Side-chain swaps in a nanobody designed against urease subunit gamma

The target, urease subunit gamma: MHLTVREEERIQLWAAAEMARRRLEKGVKLNYPEAIAVISDEILERAREGVIPMLTDMMEYGATILKREHVMVGVPDMLTILQVEALFPDGTKLVTVMNPIRD

The starting nanobody: EVQLVESGGGLVQPGGSLTLSCAASGSTSSIRNVAWYRQAPGKKRELVAGISSDGSTFYMDSVKGRFTISRDNAKNSVYLQMNSLRAEDTAVYYCAAGNSRYPFRYNYWGQGTLVTVSS

Predicted complex (target, then binder):
Amino acid sequence: MHLTVREEERIQLWAAAEMARRRLEKGVKLNYPEAIAVISDEILERAREGVIPMLTDMMEYGATILKREHVMVGVPDMLTILQVEALFPDGTKLVTVMNPIRD
Amino acid sequence: EVQLVESGGGLVQPGGSLTLSCAASGSTSSIRNVAWYRQAPGKKRELVAGISSDGSTFYMDSVKGRFTISRDNAKNSVYLQMNSLRAEDTAVYYCAAGNSRYPFRYNYWGQGTLVTVSS
Repeated sequence: MHLTVREEERIQLWAAAEMARRRLEKGVKLNYPEAIAVISDEILERAREGVIPMLTDMMEYGATILKREHVMVGVPDMLTILQVEALFPDGTKLVTVMNPIRD
Repeated sequence: EVQLVESGGGLVQPGGSLTLSCAASGSTSSIRNVAWYRQAPGKKRELVAGISSDGSTFYMDSVKGRFTISRDNAKNSVYLQMNSLRAEDTAVYYCAAGNSRYPFRYNYWGQGTLVTVSS
């Protein structure tokens, strides 16, 4: 049995996010791609679980995942928009989070 | 390990109030983040509100302005004050806790407390 290209990309994102989360637990500040991976993985998982079923709640939730203290200097200003296509209970939707690292 | 016990559920009329409590015991020094979830009959479990170790809070739009999450670290307890209750708030409410440095990762779950909002 072989994975599709999308399934491979999802696994790679999860792995990147897990590596980044382990760095956070050690007190290491995340760089730009690590921050993207953590936020994107979190949004995808919460949508797939159905625990945040409304798009507007997910867009707001996406801005609460990482704070300025979790990332390297300059990362919040570089990450002005994050977009991820997530599977919700009622279908696939584009989640757009403006300025996801705010505090 | 950590054990979580919810309490404070019950039957209440629409417009009423309840306070839910989540008491943690065991290795509680590892707890950083706590959230309340709920599951109505026939529905998937959904996030209601969360509080992180630094006191930051998050609420779903359906409860914003009506529910308030708070924590008392000295008592190893988290509270959910529920005001202006509606029939759609009827659910089993679960406390969830996590030990991650970043918020919203939950490893421990309570057994739940039933809230019924009914005339």

The site is largely helical. The binder's CDR3 loop lies against target Arg21, Leu24, Glu25 and Glu42 and extends to target Tyr61, Thr64 and Ile65. CDR2 adjoins it and reaches target Lys67, while the framework rests on target Val51, Ile52 and Asp57. Numbering is sequential along each chain and follows no antibody scheme. All structures and binding effects here are computed predictions, and experiments might show otherwise.

With valine in place of Tyr102 and alanine in place of Arg105, the binder is expected to bind far less tightly. In the starting CDR3, Tyr102 lies against target Arg21, Leu24 and Ile65 and hydrogen-bonds to target Glu42, while binder Arg105 sits near the like-charged target Arg21. The candidate has no reliable bound structure, and neither swap can be blamed alone.

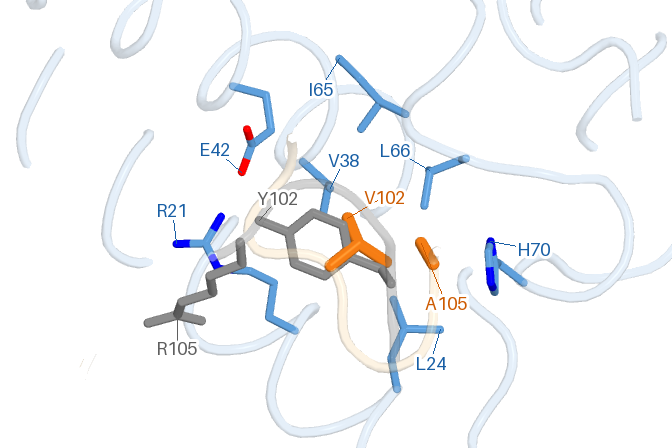
Valine in place of Tyr102 and alanine in place of Arg105 near target Arg21, Leu24 and Glu42, with old side chains gray, new ones orange and target residues blue. The close-ups each come from a single predicted structure, whose polar contacts are dashed; some don't hold up in repeat predictions, and the text doesn't count them.

Carrying lysine in place of Arg101 and glutamate in place of Arg105, the binder is predicted to attach much less firmly. Binder Arg101 hydrogen-bonds to the backbone of target Leu24 and, through its own backbone, to target Glu25. Glutamate might seem a good neighbor for target Arg21, but the candidate cannot be placed with confidence, leaving the cause open.

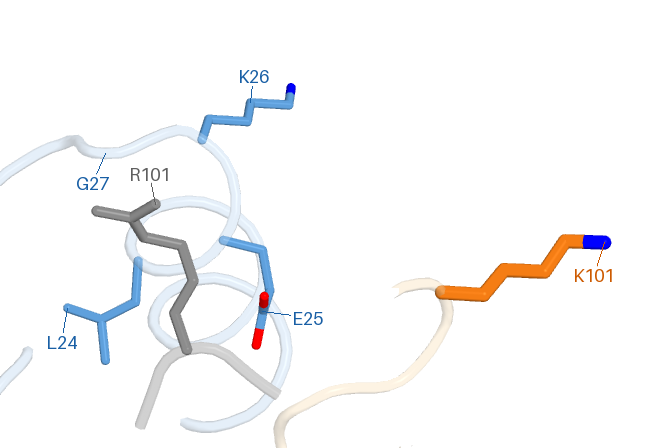
Lysine in place of Arg101, overlaid on the earlier pose beside target Leu24 and Glu25.

As a result of asparagine in place of Ser56, in CDR2, predicted affinity drops. The serine hydrogen-bonds to target Lys67, whereas asparagine only grazes it. The longer amide probably cannot present its oxygen where the short hydroxyl does.

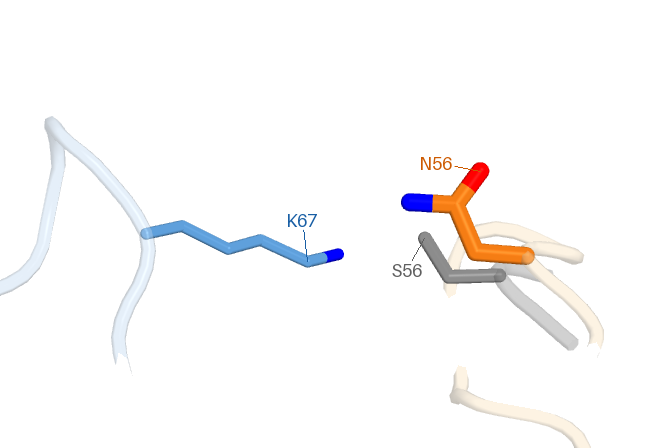
Asparagine in place of Ser56, beside target Lys67.

Swapping in lysine in place of Phe104 is expected to leave a far weaker binder. This CDR3 ring rests on target Tyr61, Thr64 and Ile65. No dependable pose emerges with lysine, plausibly because burying a charge against this largely nonpolar patch is costly. The starting design remains the running best.

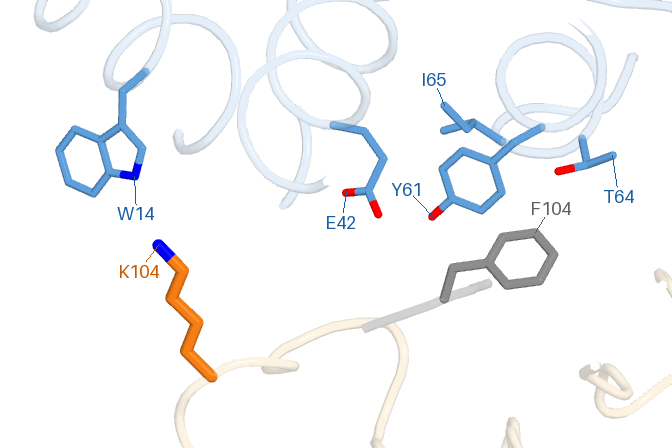
Lysine in place of Phe104, overlaid on the earlier pose near target Tyr61, Thr64 and Ile65.

When it comes to leucine in place of Phe58, in CDR2, modelled binding gets better. Phenylalanine touches target Glu60, Tyr61 and Thr64, and leucine keeps Glu60 and Tyr61 while giving up Thr64. The contacts alone do not explain the gain, though a smaller hydrophobic group may settle more easily against the helix. This candidate becomes the running best.

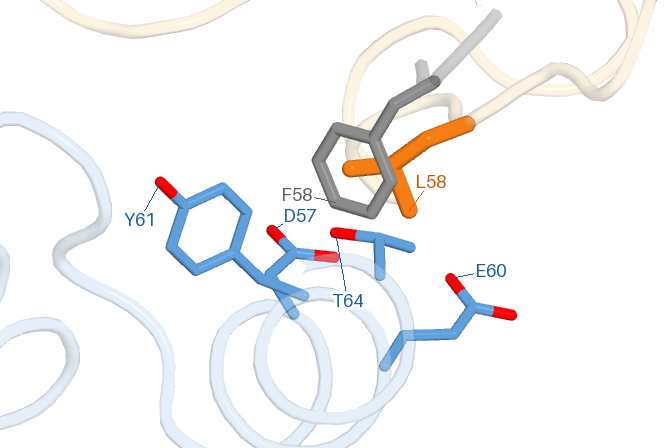
Leucine in place of Phe58, with target Glu60, Tyr61 and Thor64.

Given isoleucine in place of Tyr102, affinity is predicted to increase. In the running best, the tyrosine leans only on target Leu24, whereas isoleucine also meets target Arg21. Elsewhere, binder Arg105 gains a salt bridge to target Glu42, and binder Ser52 loses a hydrogen bond to target Lys67. The compact side chain may suit the surface formed by the target's leucine and the nonpolar stem of its arginine. The swap is carried forward with Leu58.

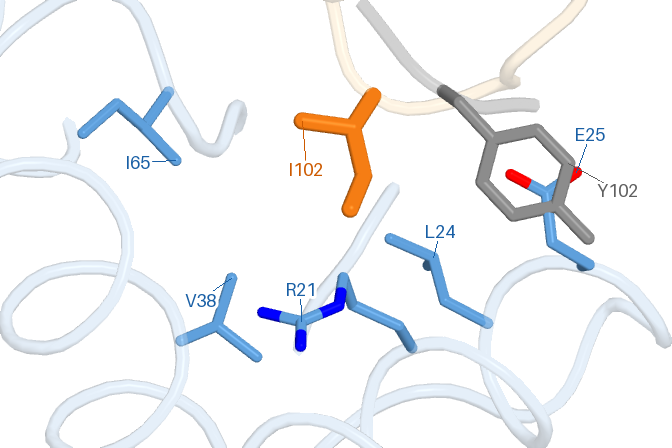
Isoleucine in place of Tyr102, with target Arg21, Leu24 and Glu25.

With tryptophan in place of Asp54 and glutamine in place of Phe104, the binder is expected to bind far less tightly. The swaps remove both a carboxylate that pairs with target Lys67 and a ring that covers target Tyr61 and Thor64. Either loss could matter, and there is no trustworthy structure to show what the new residues do.

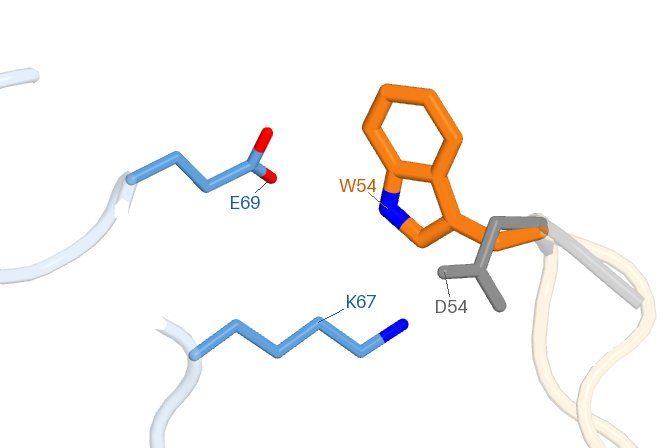
Tryptophan in place of Asp54, overlaid on the earlier pose near target Lys67 and Glu69.

Carrying lysine in place of Arg101 as its only swap, the binder is predicted to attach with about equal firmness. Lysine preserves the positive charge, the hydrogen bonds to target Leu24 and Glu25, and the packing against both, so either long basic side chain appears to serve. This points to glutamate at binder position 105 as the likelier problem in the earlier pair, although the background differs. The running best keeps Arg101.

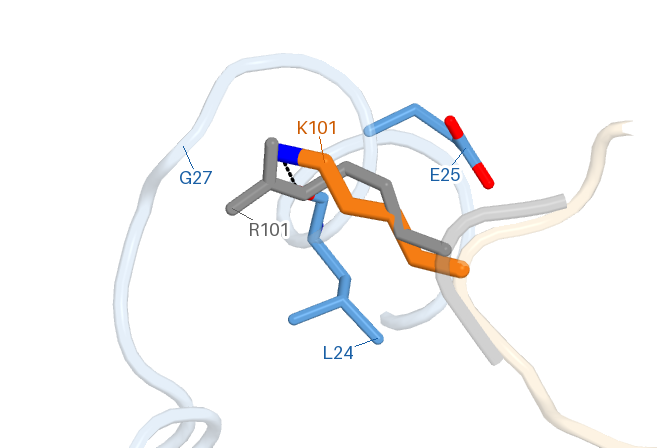
Lysine in place of Arg101, with target Leu24, Glu25 and Gly27.

Swapping in isoleucine in place of Phe104 is expected to leave a weaker binder. Isoleucine holds on to target Tyr61 but not Thr64, and binder Arg101 stops packing against target Glu25. Hydrophobicity alone seems insufficient here, and a flat ring may span the patch better than a branched chain.

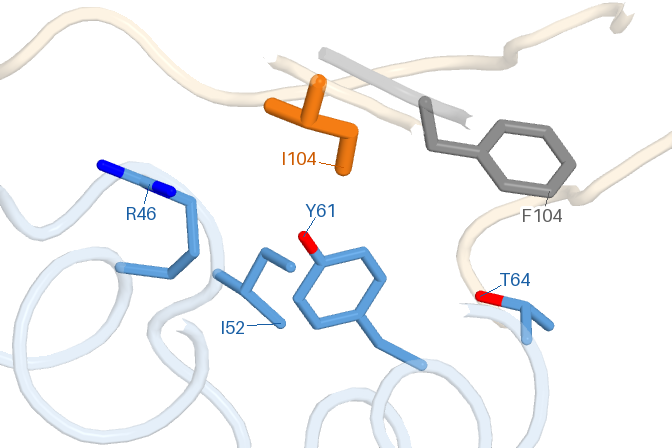
Isoleucine in place of Phe104, near target Tyr61 and Thor64.

As for asparagine in place of Ser100, in CDR3, computed binding gets worse. The serine hydrogen-bonds to target Glu25, while asparagine makes no lasting contact with the target. Its amide could in principle donate a hydrogen bond too, so the difficulty is probably one of geometry.

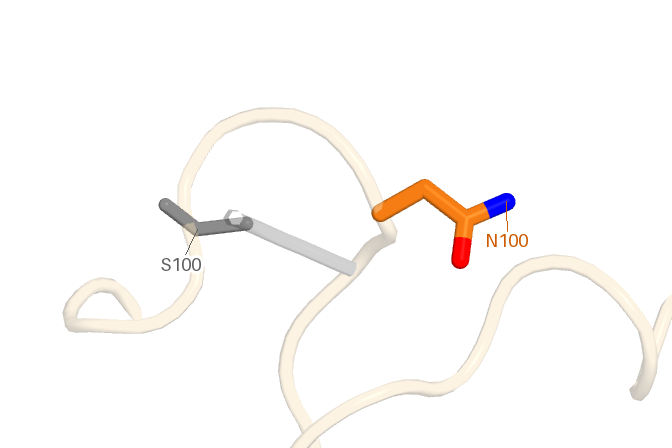
Asparagine in place of Ser100, with the earlier binder overlaid on the new pose and no target residue near enough to draw.

As a result of histidine in place of Arg105, much of the predicted affinity is lost. In the running best, the arginine forms a salt bridge with target Glu42 despite lying near target Arg21 and Arg46. Histidine is shorter and mostly neutral, so it probably cannot sustain that pairing, but its pose is too uncertain to confirm this.

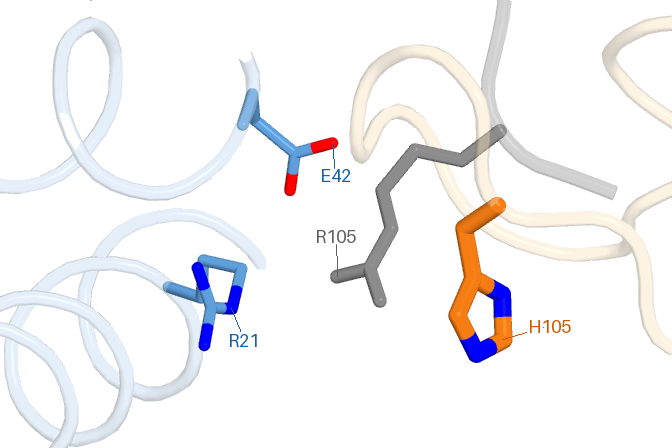
Histidine in place of Arg105, overlaid on the earlier pose near target Arg21 and Glu42.

Given serine in place of Asp54, affinity is predicted to fall sharply. This CDR2 swap removes the charge that pairs with target Lys67, and no convincing complex results. Because the swap comes alone, it suggests that the salt bridge is an anchor that a neutral hydroxyl cannot replace.

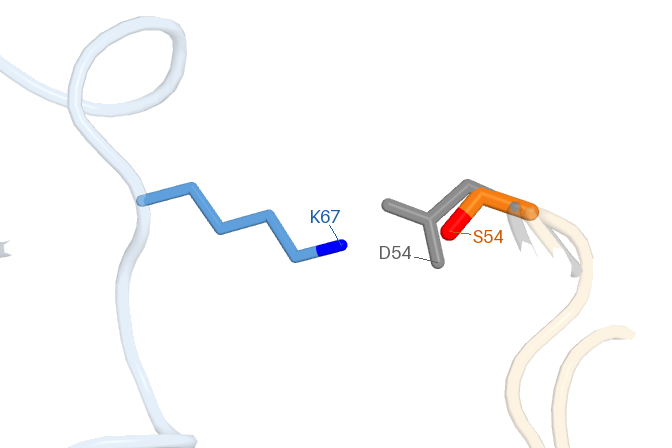
Serine in place of Asp54, overlaid on the earlier pose beside target Lys67.

With aspartate in place of Ser52 and histidine in place of Phe104, the binder is expected to bind more tightly. Where serine hardly reaches target Lys67, aspartate forms a salt bridge with it. Histidine keeps the ring contacts with target Tyr61 and Thor64 and adds hydrogen bonds to that threonine's side chain and backbone. Binder Leu47 also gains contact with target Tyr61, as does binder Ile102 with target Glu25. This comparison cannot divide the credit, and both swaps enter the running best.

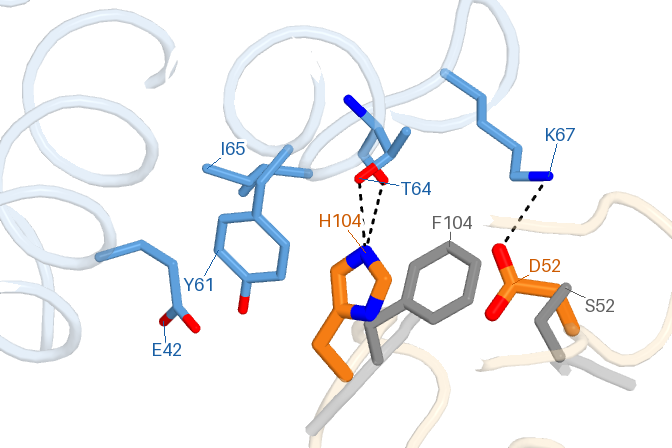
Aspartate in place of Ser52 and histidine in place of Phe104, with target Tyr61, Thr64 and Lys67.

Carrying threonine in place of His104, the binder is predicted to attach less firmly. Threonine touches target Tyr61 and Ile65 but lacks the hydrogen bonds to target Thor64, probably because its hydroxyl has too little reach. Binder Leu58 picks up contact with target Thor64, while binder Leu47 parts from target Tyr61 and binder Ser56 loses its bond to target Lys67.

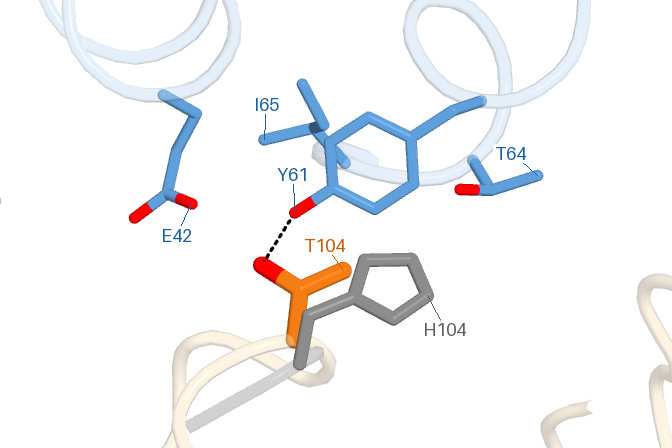
Threonine in place of His104, with target Tyr61, Thor64 and Ile65.

Swapping phenylalanine back in place of His104 is expected to leave a weaker binder. The ring still lies on target Tyr61 and Thor64 but cannot make histidine's hydrogen bonds, and binder Leu47, Ser56 and Ile102 each lose a contact. Since binder Asp52 stays, this candidate isolates a benefit of histidine, likely from its polar ring nitrogens.

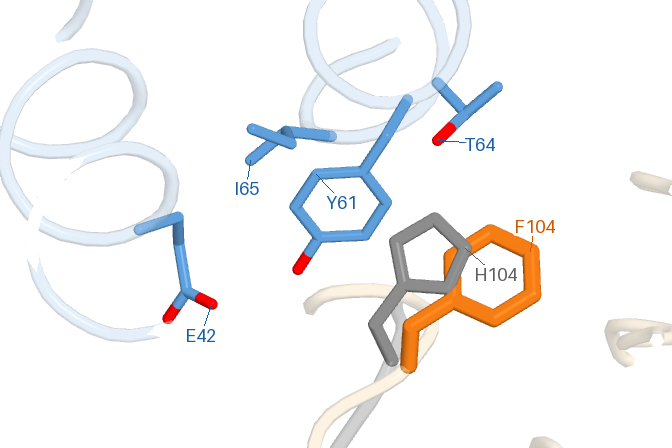
Phenylalanine in place of His104, with target Tyr61, Thor64 and Ile65.

When it comes to leucine in place of Ser100, modelled binding gets worse. The hydrogen bond to target Glu25 disappears, and leucine finds no stable partner. Binder Arg101 also loses a backbone hydrogen bond to target His70, and binder Leu47 its contact with target Tyr61. Together with the asparagine result, this suggests a preference for a small hydroxyl side chain.

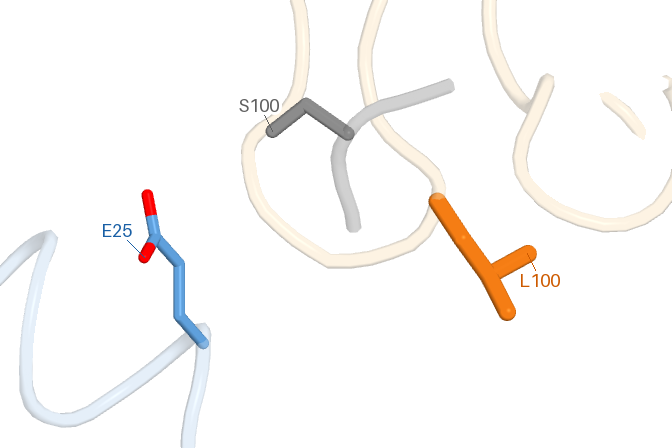
Leucine in place of Ser100, beside target Glu25.

The best design overall carries leucine in place of Phe58, isoleucine in place of Tyr102, aspartate in place of Ser52 and histidine in place of Phe104. Its interface is modelled with confidence, and it is predicted to bind far better than the start.

Its sequence: EVQLVESGGGLVQPGGSLTLSCAASGSTSSIRNVAWYRQAPGKKRELVAGIDSDGSTLYMDSVKGRFTISRDNAKNSVYLQMNSLRAEDTAVYYCAAGNSRIPHRYNYWGQGTLVTVSS

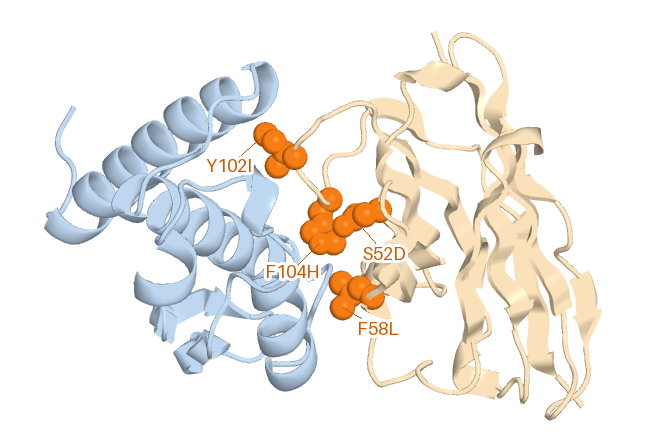
The whole final complex, with the target pale blue, the binder pale orange and side chains that differ from the start as orange spheres.

For this target, the predictions favor a CDR2 that surrounds target Lys67 with oxygen atoms from binder Asp54, Ser56 and Asp52, though the separate worth of the last is unresolved. They favor aliphatic residues over the original aromatics at binder positions 58 and 102, with leucine against target Glu60 and Tyr61 and isoleucine against target Arg21, Leu24 and Glu25. Binder position 104 does best with a ring that both covers target Tyr61 and hydrogen-bonds to target Thor64. Facing target Glu25, the binder is best served by serine at 100 and either arginine or lysine at 101. The framework, never varied, completes the interface, with binder Leu47 and Met60 on target Ile52 and binder Lys64 paired with target Glu60.

The predictions disfavor removing the charge at binder position 54, enlarging the serines at 56 and 100, and putting lysine or a branched side chain at 104. They also argue for keeping binder Arg105 despite its positive neighbor on the target. Every candidate that replaces it is predicted to bind far worse, although its salt bridge to target Glu42 is absent from the final model and so may not be the whole explanation.